The target is pyrimidine/purine nucleoside phosphorylase from Cedecea davisae.

Target sequence: MSELFIFEGTHIFFDGKVVLRDFYQKDIKVTMGFMAKGEFKWLAEKTERFFILSGRADFIVGSDVISAYPQSEIIIPEGSVFSVQVSEPLDYRCFYG

Starting binder: FSEGARLLSRVSPEDAERILDLLEDVIRASARPEGPLRALLRAARRLARYLRRRRIPEDIVAFVHEAVVREAERQGLSVEAVRKVLRQ

Every binding effect described here was computed by prediction; none was measured in a laboratory.

## Design 1: Glu3 to Tyr

Once the Glu3 to Tyr variant was considered, binding of the binder to the target was expected to decrease relative to the incumbent, which was still the starting binder. Residue 3 sits at the start of the binder's first helix, where its backbone hydrogen-bonded to the target's Glu45. With Tyr3 the model could not place the binder dependably, so no new contacts can be read. That bond came from the backbone, so losing the Glu side chain does not explain the drop by itself; the bulk of the aromatic ring may have been unwelcome there. The starting binder remained the incumbent.

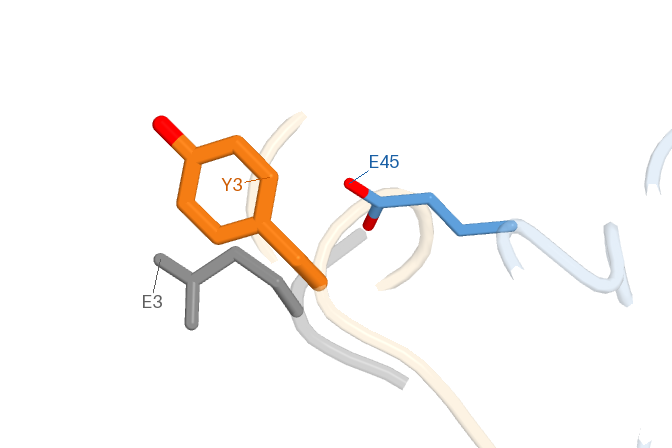
Close-up of Glu3 to Tyr, with the old side chain in gray, the new one in orange and the target's Glu45 in blue. Each close-up shows one of several predicted models, with close polar atoms joined by dashes; the description keeps to bonds found in a majority of the models.

## Design 2: Ala5 to Val, Asp21 to Glu, Leu23 to Val

Computed for Ala5 to Val, Asp21 to Glu and Leu23 to Val together: weaker binding to the target. In the incumbent, Ala5 on the first helix packed against the target's Phe13 and Trp42. On the second helix, Asp21 formed a salt bridge with the target's Lys41, while Leu23 made only light contact with the target's Leu43 and Val81. None of the three replacements was placed with confidence. Each was chemically mild, keeping either the charge or the greasy character, so a change in side-chain size is the likeliest common thread, but the mutations came together and none can be singled out. The incumbent stood.

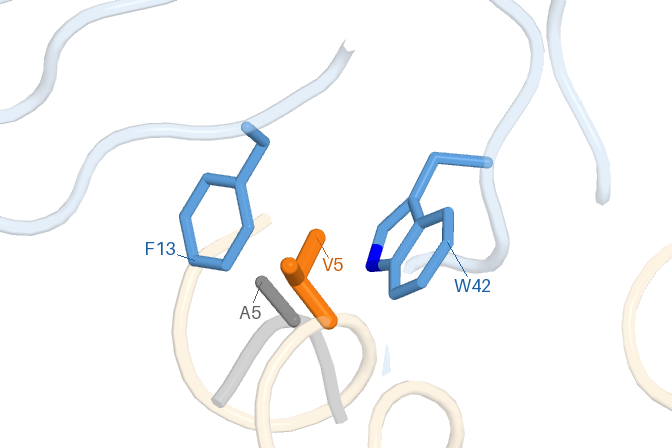
Close-up of Ala5 to Val beside the target's Phe13 and Trp42.

## Design 3: Leu23 to Phe

Leu23 to Phe was likely, relative to the incumbent, detrimental to binding the target, according to the prediction. This mutation tested position 23 alone. Leu23 had only grazed the target's Leu43 and Val81, and the larger Phe23 came without a trustworthy pose. Phe is as hydrophobic as the site could ask for, so its extra size is the more plausible problem. The starting binder was kept.

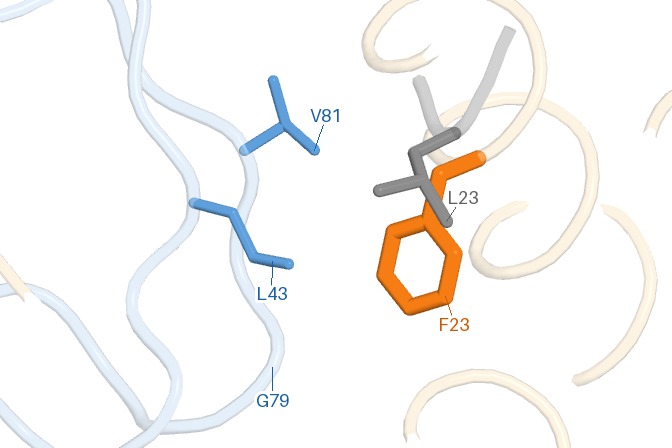
Close-up of Leu23 to Phe near the target's Leu43, Gly79 and Val81.

## Design 4: Phe1 to Asn, Arg18 to Glu, Arg83 to Lys

The trio of Phe1 to Asn, Arg18 to Glu and Arg83 to Lys seemed to leave predicted affinity roughly intact. Phe1, in the loop at the binder's start, had packed on the target's Phe13 and Leu20. Asn1 instead lay against the target's Leu20 and Trp42, and its backbone hydrogen-bonded to the target's Glu48 and Tyr96. Next door, Ser2 gave up its contacts with the target's Glu45 for hydrogen bonds to the target's Asp22 and Lys29. Positions 18 and 83 held no steady contact with the target before or after. New polar contacts may have offset the lost aromatic packing. None of the three mutations was carried forward.

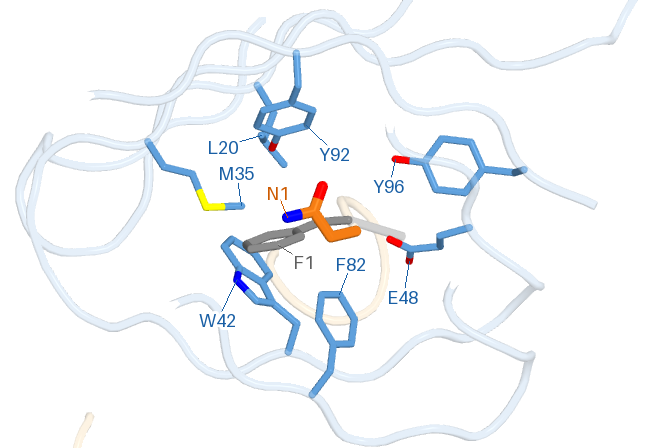
Close-up of Phe1 to Asn, with the target's Leu20, Met35, Trp42, Glu48, Phe82, Tyr92 and Tyr96.

## Design 5: Leu20 to Phe

Once the Leu20 to Phe variant was considered, binding to the target was expected to decrease relative to the incumbent. Leu20, on the second helix, packed on the target's Lys41, Trp42 and Leu43. Phe20 kept the hydrophobic character but was not placed reliably. Since greasiness was preserved, the larger aromatic ring may simply have suited this spot less well than Leu. Leu20 stayed.

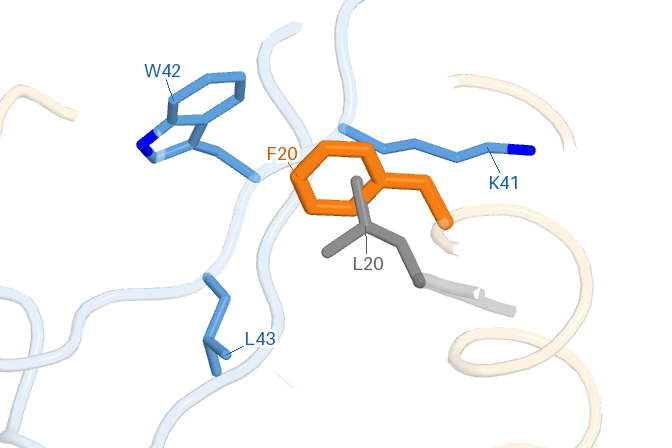
Close-up of Leu20 to Phe near the target's Lys41, Trp42 and Leu43.

## Design 6: Leu20 to Glu

Computed for Leu20 to Glu: weaker binding to the target. Here the same position received a negative charge, which might have been expected to attract the target's Lys41. The model nonetheless gave no pose worth trusting. A likely reason is that a charged side chain is a poor partner for the target's Trp42 and Leu43, which Leu20 had been covering. The incumbent was unchanged.

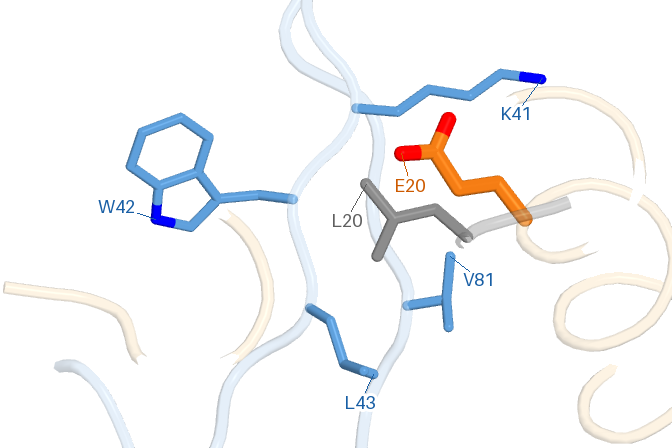
Close-up of Leu20 to Glu, with the target's Lys41, Trp42, Leu43 and Val81.

## Design 7: Phe1 to Arg, Ala5 to Ser, Ala67 to Val

Phe1 to Arg, Ala5 to Ser and Ala67 to Val were together likely, relative to the incumbent, about neutral for binding the target in the prediction. The binder shifted on the target's surface. Arg1 found no steady partner, and Ser5 only brushed the target's Trp42, Leu43 and Glu45. Val67, on the fourth helix, packed on the target's Gly79, where Ala67 had lightly touched the target's Leu43. Ser2 and Gly4 lost their bonds to the target's Glu45, while Leu7 gained a backbone hydrogen bond to it. Arg6 formed a salt bridge with the target's Asp22 but also came close to the like-charged Lys29 of the target. Gains and losses may have balanced, and the mutations cannot be separated. The starting binder was retained.

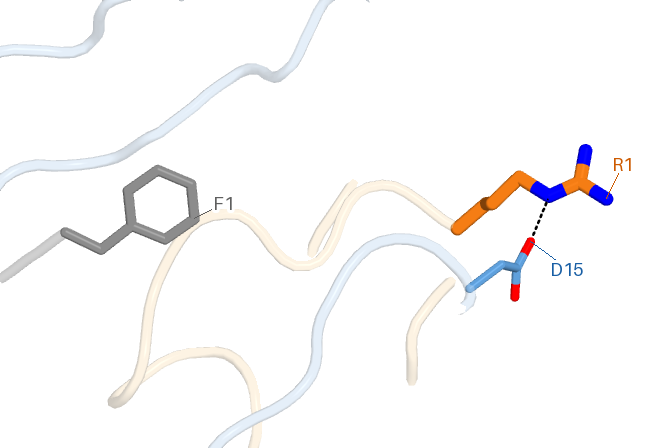
Phe1 to Arg, with the old binder laid onto the new pose and the target's Asp15 drawn.

## Design 8: Leu20 to Trp

Leu20 to Trp seemed to diminish predicted affinity. This was another aromatic at position 20, larger still than Phe. Once more the target's Lys41, Trp42 and Leu43 lost a well-defined partner, because Trp20 had no dependable placement. As with Phe, excess size is a reasonable inference. Leu20 was kept.

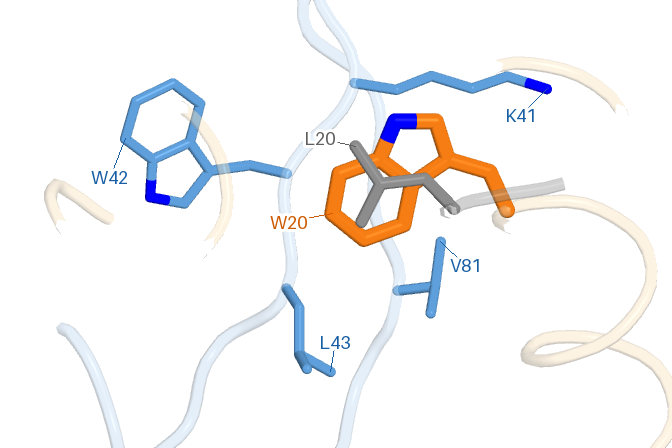
Close-up of Leu20 to Trp, with the target's Lys41, Trp42, Leu43 and Val81.

## Design 9: Ser2 to Asn

Once the Ser2 to Asn variant was considered, binding to the target was expected to increase relative to the incumbent. Ser2, in the opening loop, hydrogen-bonded to the target's Glu45 and packed against it. Asn2 kept both contacts and added a hydrogen bond to the backbone of the target's Leu43. The longer, polar amide side chain plausibly allowed it to serve both partners. Asn2 was carried forward in a new incumbent.

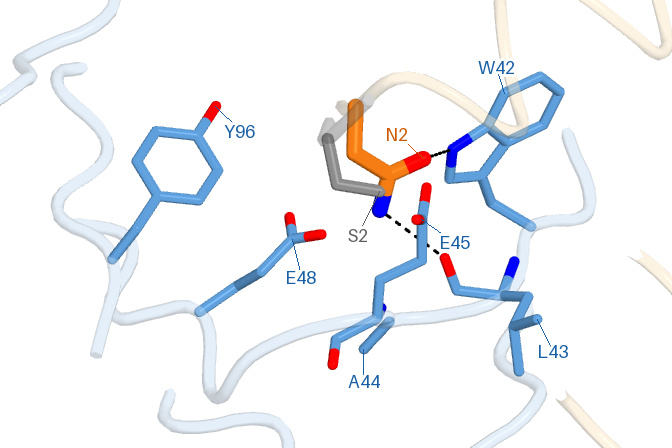
Close-up of Ser2 to Asn, with the target's Trp42, Leu43, Ala44, Glu45, Glu48 and Tyr96.

## Design 10: Ile27 to Val

Computed for Ile27 to Val: much weaker binding to the target. Ile27, on the second helix, packed on the target's Val81. Val27 is only slightly smaller, yet the model lost confidence in the pose. Less hydrophobic surface facing the target's Val81 may have contributed, though so small a trim hardly accounts for so large a drop. The incumbent with Asn2 stayed in place.

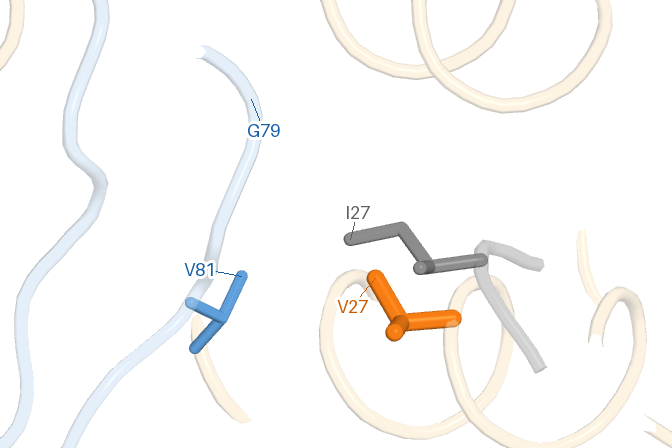
Close-up of Ile27 to Val beside the target's Gly79 and Val81.

## Design 11: Phe1 to Ser

Phe1 to Ser was likely, relative to the incumbent, beneficial for binding the target, as predicted. In the incumbent, Phe1 packed on the target's Phe13, Phe14, Val18, Leu20, Met35 and Trp42, and its backbone hydrogen-bonded to the target's Tyr96. Ser1 merely skimmed the target's Lys29, and Asn2 lost its contacts with the target's Glu45. These losses point the other way, so the contacts do not explain the gain. Ser1 joined Asn2 in the incumbent.

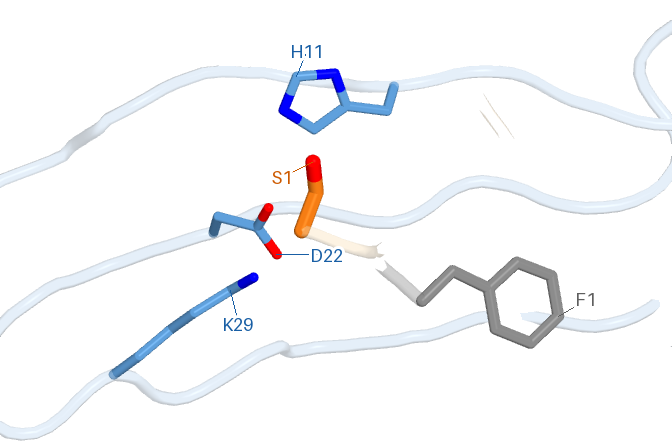
Phe1 to Ser, with the old binder laid onto the new pose and the target's His11, Asp22 and Lys29 drawn.

## Design 12: Ile27 to Val, Arg28 to Glu, Arg32 to Ala

Ile27 to Val, Arg28 to Glu and Arg32 to Ala together seemed to enhance predicted affinity. Ile27 had packed on the target's Val81; Val27 touched the target's Gly79 and Val81 only lightly. Arg28, without a steady partner before, became a Glu that grazed the target's Gly62. Position 32, in the loop after the second helix, had no steady contact either way. Such faint contacts leave the gain unexplained. Val27 alone had fared badly, but in a binder that still carried Phe1, so credit cannot be assigned. All three mutations joined Ser1 and Asn2 in the incumbent.

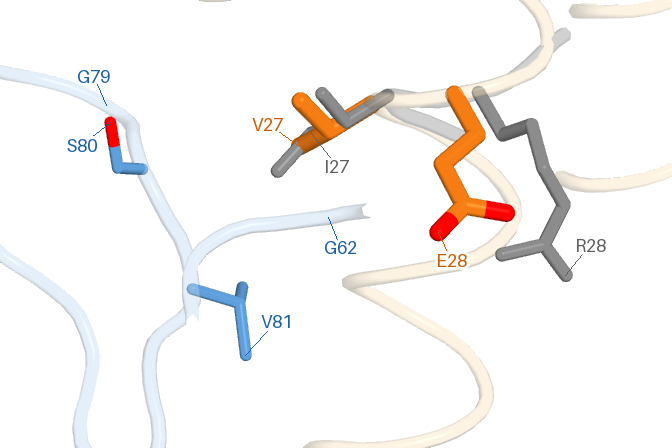
Close-up of Ile27 to Val and Arg28 to Glu, with the target's Gly62, Gly79, Ser80 and Val81.

## Design 13: Ser1 to Lys

Once the Ser1 to Lys variant was considered, binding to the target was expected to decrease sharply relative to the incumbent. Ser1 now hydrogen-bonded to the target's Glu45. Lys1 carries the charge opposite to Glu45, yet it had no confident placement. Charge attraction alone would have suggested a better result, so the contacts leave this one open. Ser1 stayed.

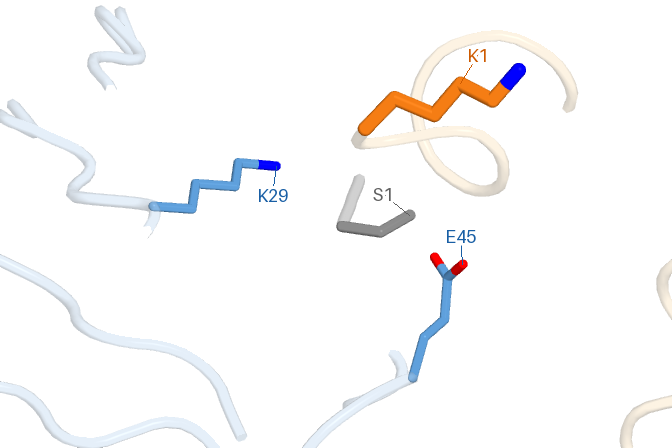
Ser1 to Lys, with the variant laid onto the earlier design's pose and the target's Lys29 and Glu45 drawn.

## Design 14: Leu23 to Lys

Computed for Leu23 to Lys: far weaker binding to the target. Leu23 still lightly touched the target's Leu43 and Val81, and Lys23 could not be positioned with any certainty. A positive charge is a poor match for those two hydrophobic residues, which probably contributed. Leu23 was retained.

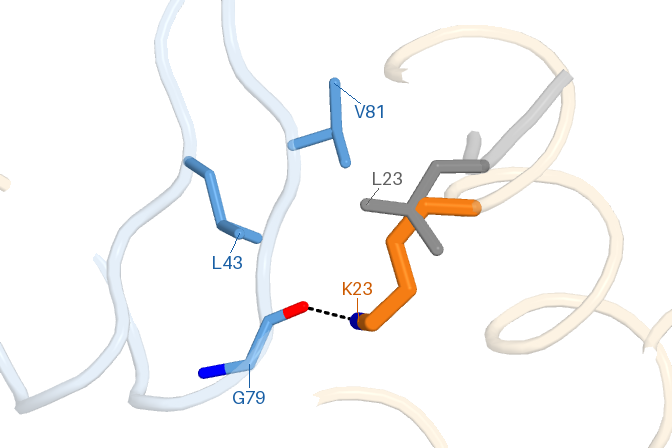
Close-up of Leu23 to Lys near the target's Leu43, Gly79 and Val81.

## Design 15: Ala5 to Val, Leu20 to Tyr, Phe63 to Asp

Ala5 to Val, Leu20 to Tyr and Phe63 to Asp were together likely, relative to the incumbent, strongly detrimental to binding the target, by prediction. Ala5 had packed on the target's Phe13 and Trp42, Leu20 on the target's Lys41, and Phe63, on the fourth helix, on the target's Leu43 and Glu45. No replacement had a reliable pose. Asp63 would put a negative charge near the target's Glu45, a plausible source of trouble, but the three effects cannot be disentangled. The incumbent held.

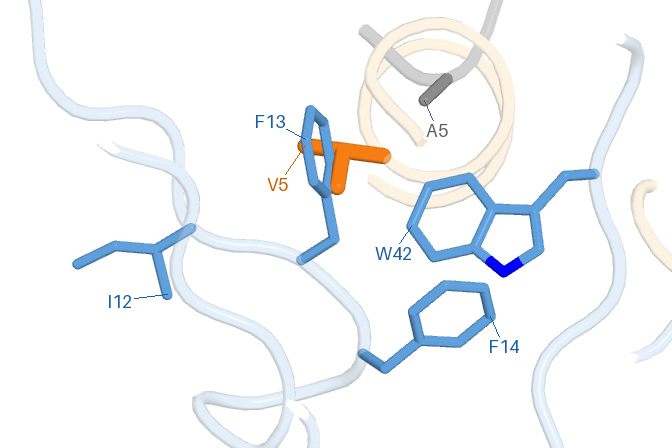
Ala5 to Val, with the variant laid onto the earlier design's pose and the target's Ile12, Phe13, Phe14 and Trp42 drawn.

## Design 16: Asn2 to Ser

Asn2 to Ser seemed to diminish predicted affinity. Asn2 had lightly touched the target's His11, Phe13, Leu20, Asp22, Lys29 and Glu45. Ser2 packed on the target's His11 and hydrogen-bonded to the target's Asp22 and Lys29, but Glu3 lost its backbone hydrogen bond to the target's Glu45. That loss may have outweighed the new bonds. Asn2 was kept.

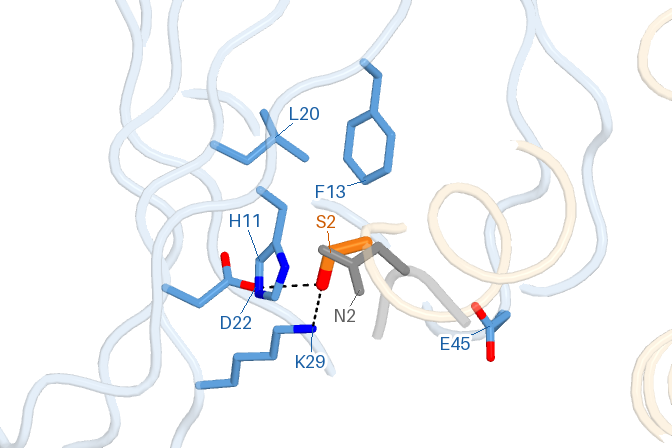
Close-up of Asn2 to Ser, with the target's His11, Phe13, Leu20, Asp22, Lys29 and Glu45.

## The best design

Design 12 finished as the overall best, predicted to bind far better than the starting binder. It carried Ser1, Asn2, Val27, Glu28 and Ala32.

Final binder: SNEGARLLSRVSPEDAERILDLLEDVVEASAAPEGPLRALLRAARRLARYLRRRRIPEDIVAFVHEAVVREAERQGLSVEAVRKVLRQ

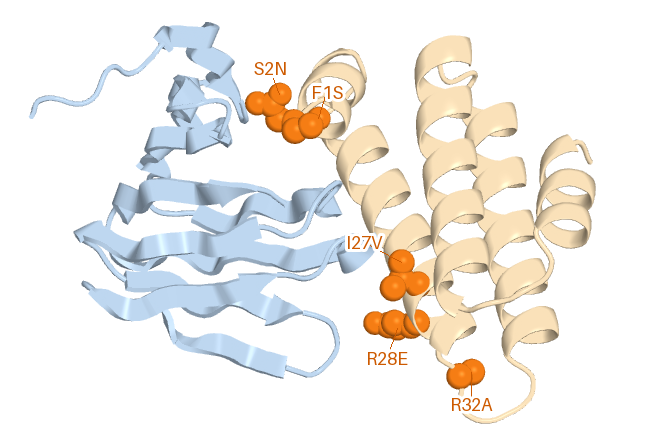
The whole final complex, with the target in pale blue, the binder in pale orange and the side chains that differ from the start as orange spheres.

## What this target wants from a binder

The predictions favored a compact hydrophobic residue at binder position 20, against the target's Lys41. Leu outdid Phe, Trp and Glu individually, and Tyr failed in company. Position 23 also favored Leu: Phe and Lys each hurt alone, while Val was tried only within a losing group.

Around these, Asp21 and Glu24 supplied negative charge to the target's Lys41. That pairing makes chemical sense, although neither residue was tested alone.

At the binder's start, small or polar residues suited the target's Glu45 and its surroundings. Asn beat Ser at position 2 in both comparisons. At position 1, Ser was favored over Phe and Lys, though the contacts did not show why. Glu3 and Gly4 reached the target's Glu45 through their backbones, and Tyr at position 3 was unfavorable.

Ala5 against the target's Phe13 and Trp42, and Phe63 against the target's Leu43, look worth keeping, but their replacements were tested only in groups. Arg74 paired with the target's Glu78 in the final design and was never varied. Val27 is best treated as dependent on its surroundings.

What the predictions advise avoiding is bulky aromatics or charge at position 20 or 23, and Lys at position 1.